Nanobody replacements against a DUF1320 protein

The target is a DUF1320 domain-containing protein from a Nitrososphaeria archaeon: MYVRYASKSMVIERLVPNPSERLEFENIYGADIESKLQAADAFIDAMLQGYVDVPLNDPPRILMEAAADCAAALFLFDRKDVESARELMARCEKLVEVFRSRFRYFGLAGATE

The starting nanobody, numbered sequentially along its chain, is: QVQLQESGGGLVQAGGSLRLSCAASGSTSRIRDMGWYRQAPGKQRELVAVIMVDGPKYADSVKGRFTISRDNAKNTVYLQMDSLRPEDTAVYYCNARAFGLSTRSYWGQGTQVTVSS

Folding the sequences together gives this model.
């Protein structure tokens, strides 16, 4: 079962503050953003390993926000805007840490292999 | 802080060719994607071609006829337009995007391309 944490629109809102430009941006960059969202989902699942069973069936808003930040970061890394990308990646990681802090670590992800 | 200078527009017969150039100057270090848009009278501005990190993307109406290319050392983008048709008549605008937490778009003043029958 696959669970998408964030949407393309959440990523685009971070990158394109003017709403009237967002449809055009999605038409041009949407496929790349979709690829980055898939990578962000995997990255978040890896950070949750050992704290909760992944993937989450009904992810809370905090993880949706994290996924949008991570995907936007990956998009900007490709475009060599490393400073903005690092800021977004740090935000993503912090949001995931805040979420997982309410759980005890139960080991090597409950999966031994 | 980025200025875009287009050149190469003009009048051409159907079936002919033009090459547009756009040079970026100013604070260009964050410009990654450059491209061309066009606007015909009474119509919305539309994408013609953009060159991205993954390579070029074209509007369906120009595929196989137009070629976008870029000289990164000069921050210059080119649009080679072949097999021109009267419906390609428009003002062509250069666009550059600087990505970040807030993507910025920069636009040239436009250059007229007129294709006569």

All structures and binding effects here come from computer modelling, not from measurement.

We begin with M52K+L101G, which is predicted to impair binding. In the starting nanobody, M52 in CDR2 rests against target Y29, and L101 in CDR3 lies on target S84 and L88. Both hydrophobic side chains are replaced, but the mutant cannot be placed reliably on the target, so its contacts are unknown. The starting design remains the running best.

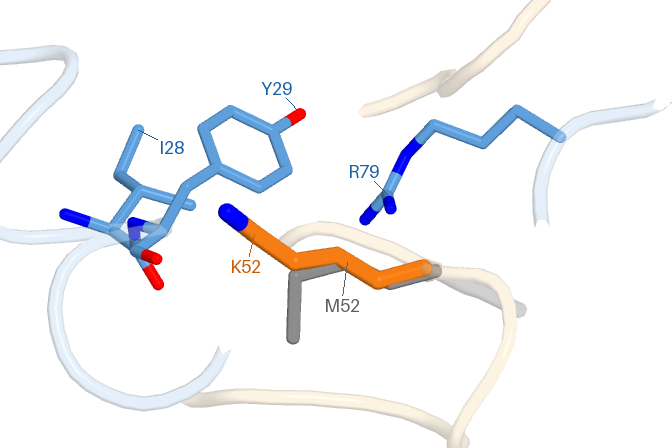
M52K overlaid on the earlier pose near target I28, Y29 and R79, with the old side chain gray, the new one orange and target residues blue. Dashes in these pictures mark polar contacts in a single prediction; the description keeps to bonds found in a majority of the models.

For R30Q+D54R+F99L, the predicted effect is negative. Binder R30 had a salt bridge to target D81, and F99 nestled among target F25, Y29, F75, L76 and R79. Reversing the charge of binder D54 looks attractive beside the acidic target D32, but the lost charge at 30 or the lost ring at 99 may outweigh that. No dependable pose emerges to tell us.

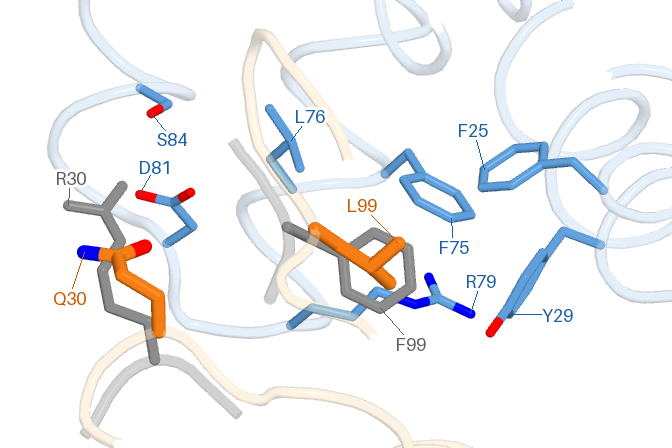
F99L and R30Q with target F25, Y29, F75, R79 and D81.

The CDR3 mutant G100S+S102D is predicted to bind more weakly. The backbone of G100 was hydrogen-bonded to target D81, and S102 touched target P17. Serine may restrict a turn that glycine allows, or aspartate may sit poorly beside a nonpolar proline, though the mutant's placement is uncertain.

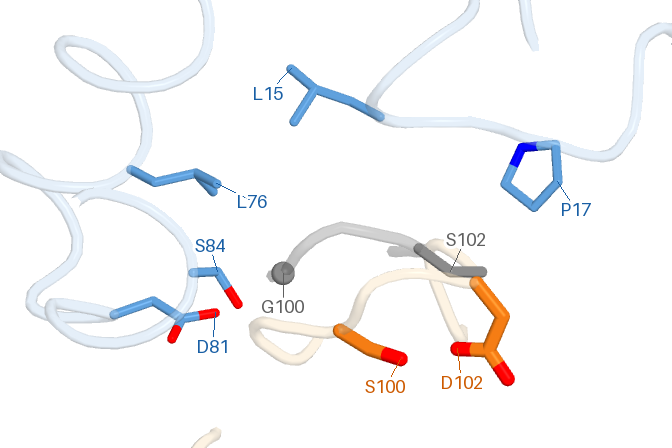
G100S and S102D overlaid on the earlier pose, near target L15, P17 and D81.

The single replacement R97A is computed to be unfavorable. This CDR3 arginine did two jobs, pairing with target E24 and leaning on target Y29. Alanine has neither the charge nor the reach, which may be why no convincing complex is found.

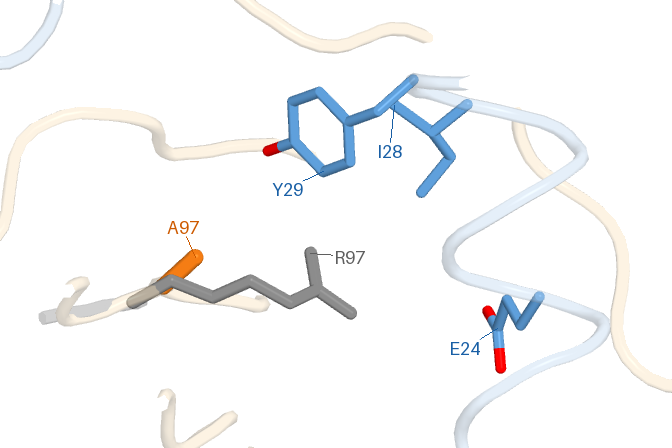
R97A with target E24, I28 and Y29.

Now take K57I+F99V+G100W, which is predicted to impair binding. K57 in CDR2 donated hydrogen bonds to the backbone of target N27 and I28, something an isoleucine side chain cannot do. The mutant also shrinks the well-surrounded F99 and puts a bulky ring where G100 met target D81. Its pose is unresolved, and any of these could contribute.

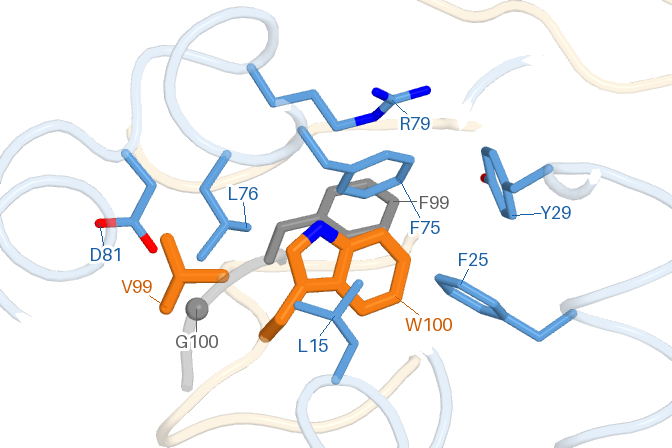
G100W and F99V overlaid on the earlier pose, near target F25, Y29, F75 and D81.

F99W+G100P+L101E has a negative predicted effect, again without a trustworthy pose. Tryptophan may crowd the space that F99 filled, proline constrains the backbone that bonded to target D81, and glutamate brings a charge to where leucine met target S84 and L88. We still hold the starting design.

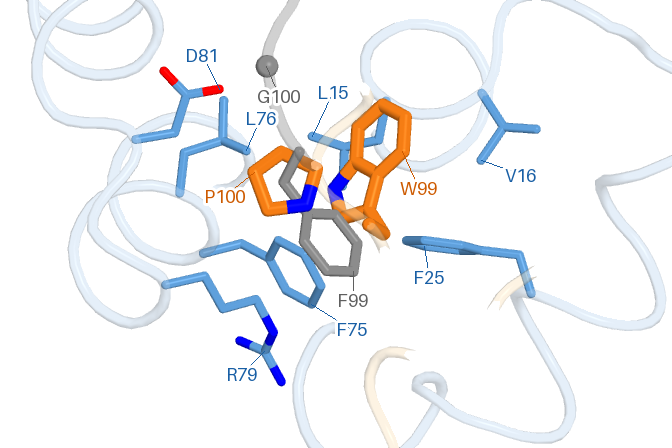
F99W and G100P with target F25, F75, L76, R79 and D81.

M52K+R97Y+L101G is predicted to bind more tightly, and it becomes the running best. Y97 gives up the arginine's salt bridge to target E24 and lays its ring against target F25, I28 and Y29. K52 keeps the methionine's contact with Y29, while adding a salt bridge to target D32 and a hydrogen bond to the I28 backbone. G101 trades the leucine's packing for a backbone hydrogen bond to target D81. Some contacts go, including that of binder S102 with target P17.

Recall that M52K+L101G alone was computed to be unfavorable. R97Y is the only difference, which suggests that an aromatic ring on this hydrophobic patch steadies the complex. Whether both accompanying replacements are needed is untested.

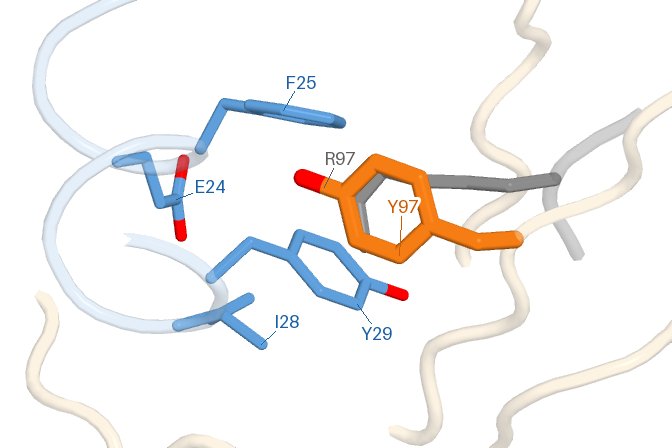
R97Y with target E24, F25, I28 and Y29.

On this new background, D54N+F99M+G101L is computed to be unfavorable. N54 turns a repulsion with target D32 into a hydrogen bond, M99 touches the same residues as the phenylalanine, and L101 returns to target S84 and L88. However, the backbone bonds from binder positions 100 and 101 to target D81 both disappear. That loss, or swapping a rigid ring for a flexible chain, may be the cost.

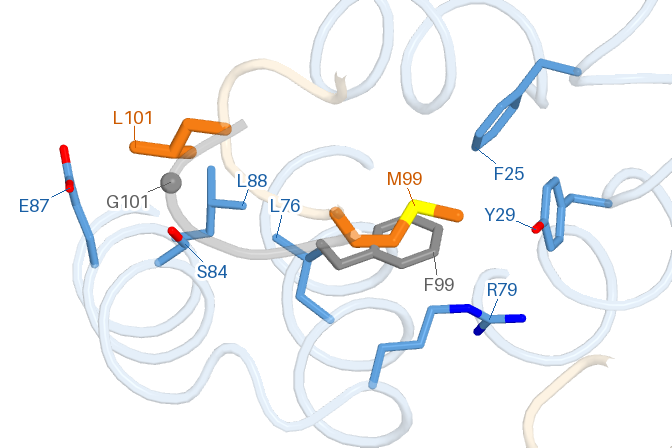
F99M and G101L with target F25, Y29, R79, S84 and L88.

By itself, G101K is predicted to impair binding. We might expect lysine to pair with target D81, but it only grazes D81 and S84, and the glycine's backbone hydrogen bond is lost. Gains elsewhere, such as a restored salt bridge from binder R30 to D81, do not compensate. Backbone geometry seems to matter more here than charge.

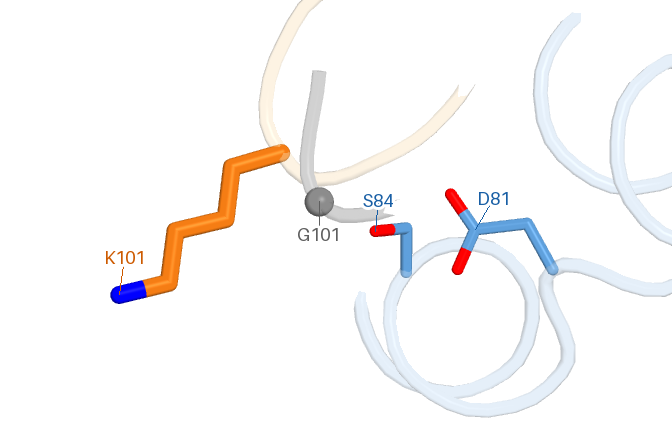
G101K with target D81 and S84.

With K57T+G100R, the nanobody is predicted to bind more weakly. R100 keeps the backbone bond to target D81 but adds no salt bridge. The shorter T57 loses the lysine's hydrogen bond to the backbone of target N27 and merely brushes I28. Binder Y97 also comes away from target F25 and Y29, so part of the penalty may be indirect.

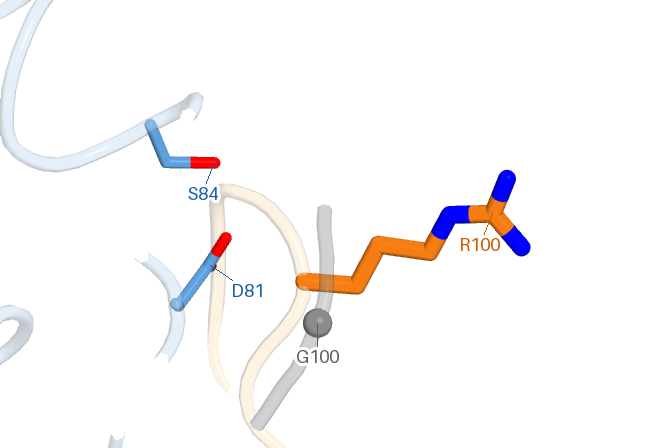
G100R with target D81 and S84.

R30K, in CDR1, is predicted to improve binding and joins the running best. Although R30 paired with target D81 in the starting design, neither arginine nor lysine holds a lasting contact in this background. The contacts do not explain the gain.

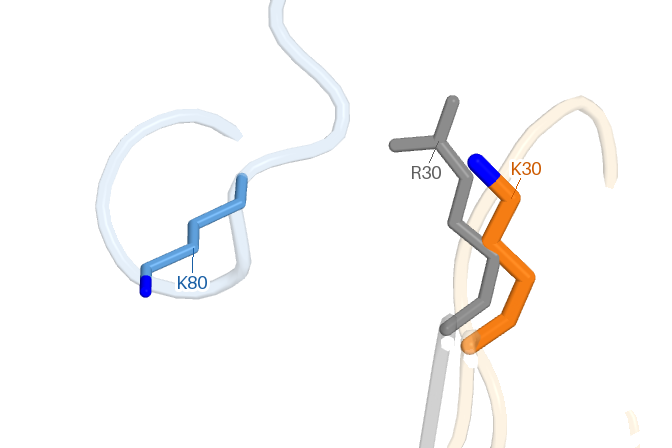
R30K with target K80.

For F99Y, the predicted effect is strongly negative. The added hydroxyl hydrogen-bonds to target Y29, and the ring lies against target F75, L76 and R79, but its packing with F25 and Y29 is gone. Framework Y37 of the binder also loses touch with target I28. A polar tip apparently fits poorly in this largely nonpolar site, even when it finds a partner.

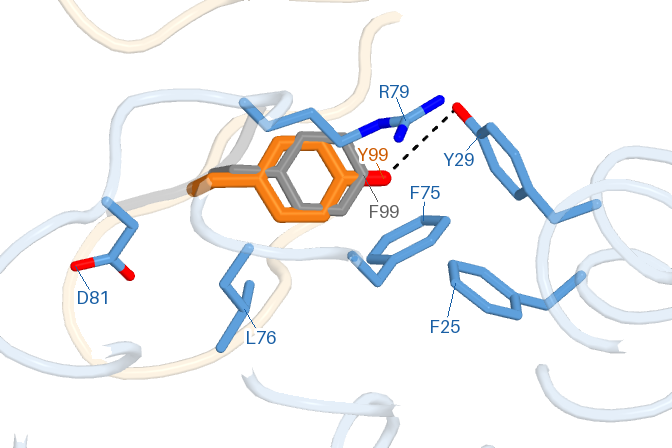
F99Y with target F25, Y29, F75, L76 and R79.

The CDR2 mutant V50Y+P56T is predicted to bind much more tightly, and we carry both replacements forward. Y50 rests on target I28, as the valine did, and its larger ring may cover that side chain more fully. Position 56 has no consistent contact before or after, but removing a proline could let the loop adjust. Indeed, binder D54 now touches target D32 and forms a salt bridge with target R79, though it also nears the acidic D78. We cannot divide the credit between the two replacements.

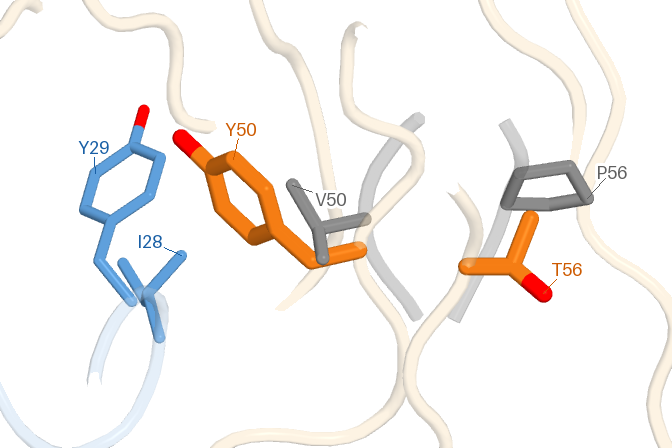
V50Y and P56T with target I28 and Y29.

D54S+N95T leaves predicted binding about unchanged, so the running best stands. S54 hydrogen-bonds to target D32 and escapes the repulsion from D32 and D78, but it forfeits the salt bridge to R79. Those effects may cancel. In CDR3, T95 loses only the asparagine's marginal contact with target I28.

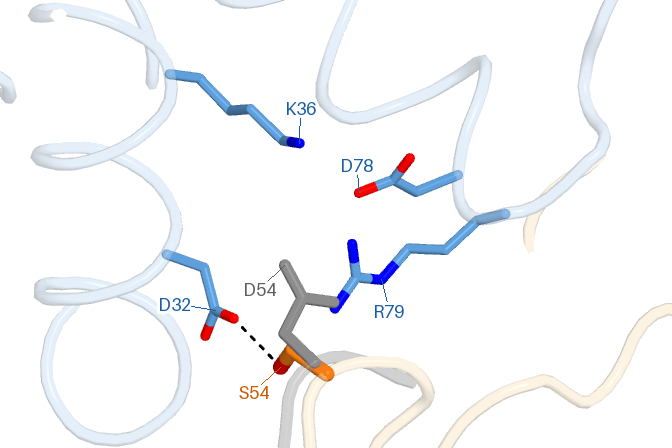
D54S with target D32, K36, D78 and R79.

Back in CDR1, D33Y is computed to be highly unfavorable. The aspartate sat against target Y29, hydrogen-bonded to it and formed a salt bridge with target R79. The mutant has no reliable pose, but a bulky neutral ring is presumably a poor substitute for a small acid that serves both partners.

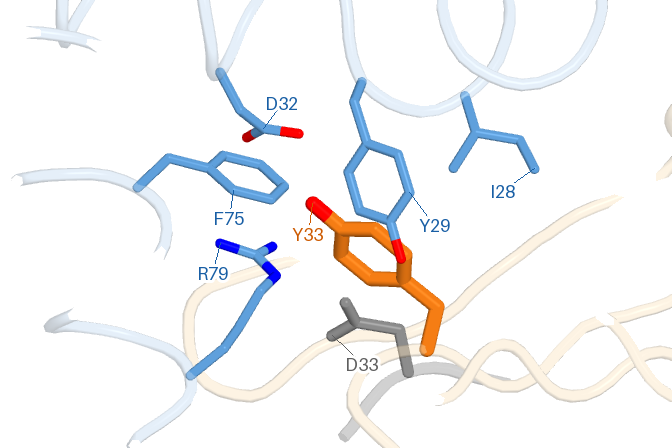
D33Y overlaid on the earlier pose, near target Y29, D32, F75 and R79.

D54S+K57R+Y97I is predicted to impair binding severely. S54 again bonds to target D32, and R57 preserves the lysine's bond to the backbone of target N27. I97, however, reaches only target Y29, where tyrosine also covered F25 and I28. The nanobody shifts, and its Y37, V53 and T103 lose contacts. Since D54S was tolerated alongside N95T, the missing ring is the likeliest cause, though this mutant does not isolate it.

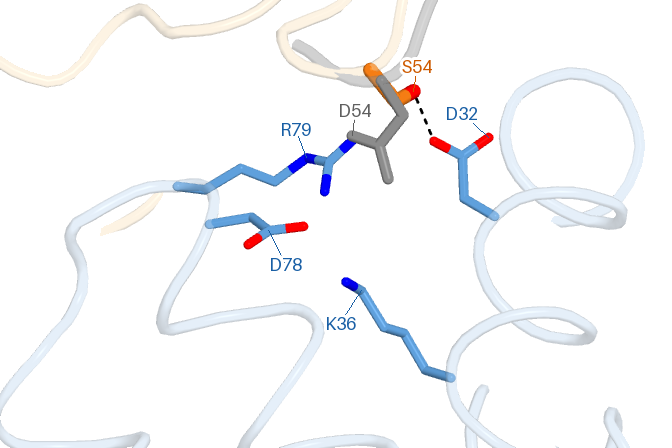
D54S with target D32, K36, D78 and R79.

Y97R, which restores the original arginine, is predicted to bind far more weakly. With the ring removed from target F25, I28 and Y29, the nanobody can no longer be positioned with confidence. This single replacement supports the inference that aromatic packing here is worth more than a possible salt bridge to target E24.

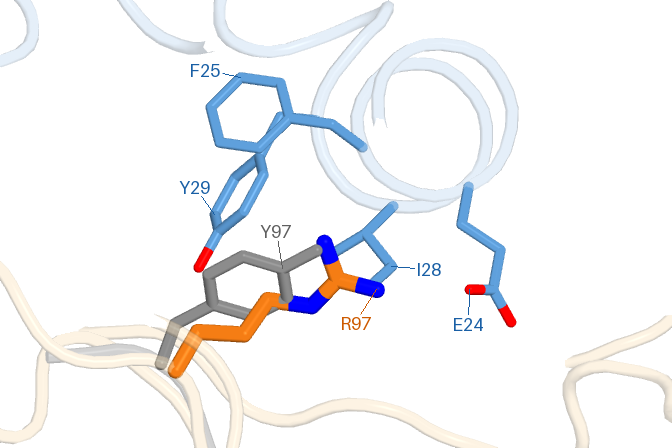
Y97R overlaid on the earlier pose, near target E24, F25, I28 and Y29.

The overall best design is R30K+V50Y+M52K+P56T+R97Y+L101G. Its interface is modelled with confidence, and it is predicted to bind much more tightly than the starting nanobody.

Its sequence is: QVQLQESGGGLVQAGGSLRLSCAASGSTSKIRDMGWYRQAPGKQRELVAYIKVDGTKYADSVKGRFTISRDNAKNTVYLQMDSLRPEDTAVYYCNAYAFGGSTRSYWGQGTQVTVSS

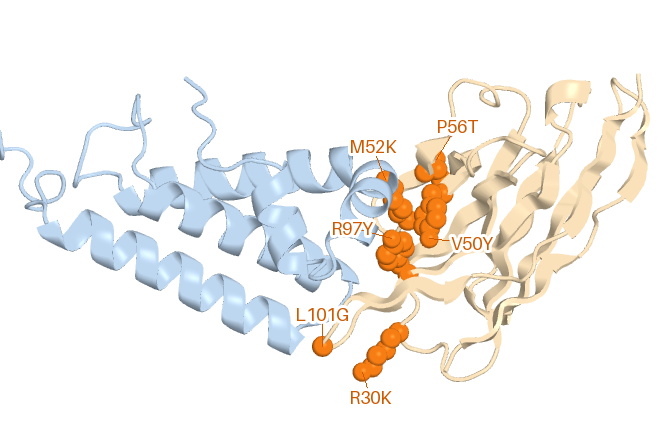
The final complex, with the target pale blue, the binder pale orange and side chains that differ from the start as orange spheres.

So what does this target want from a binder? The predictions favor aromatic rings on the helical patch formed by target F25, I28 and Y29. That means tyrosine at binder position 97 and phenylalanine at 99, which also reaches target F75 and R79. Tyrosine at 50, tested only with threonine at 56, adds a ring over I28.

Around that core, they favor an aspartate at binder position 33 for target Y29 and R79, and keep lysines at 52 and 57 that can reach target D32 and the helix backbone. Glycines at 100 and 101 appear to suit the loop passing target D81. Lysine is preferred to arginine at 30 for no evident reason, while 54 seems to accept aspartate or serine.

The predictions argue against losing the ring at binder position 97, adding a hydroxyl at 99, putting a bulky neutral residue at 33 or placing lysine at 101. Above all, they discourage trading the core's aromatic packing for an extra hydrogen bond or salt bridge.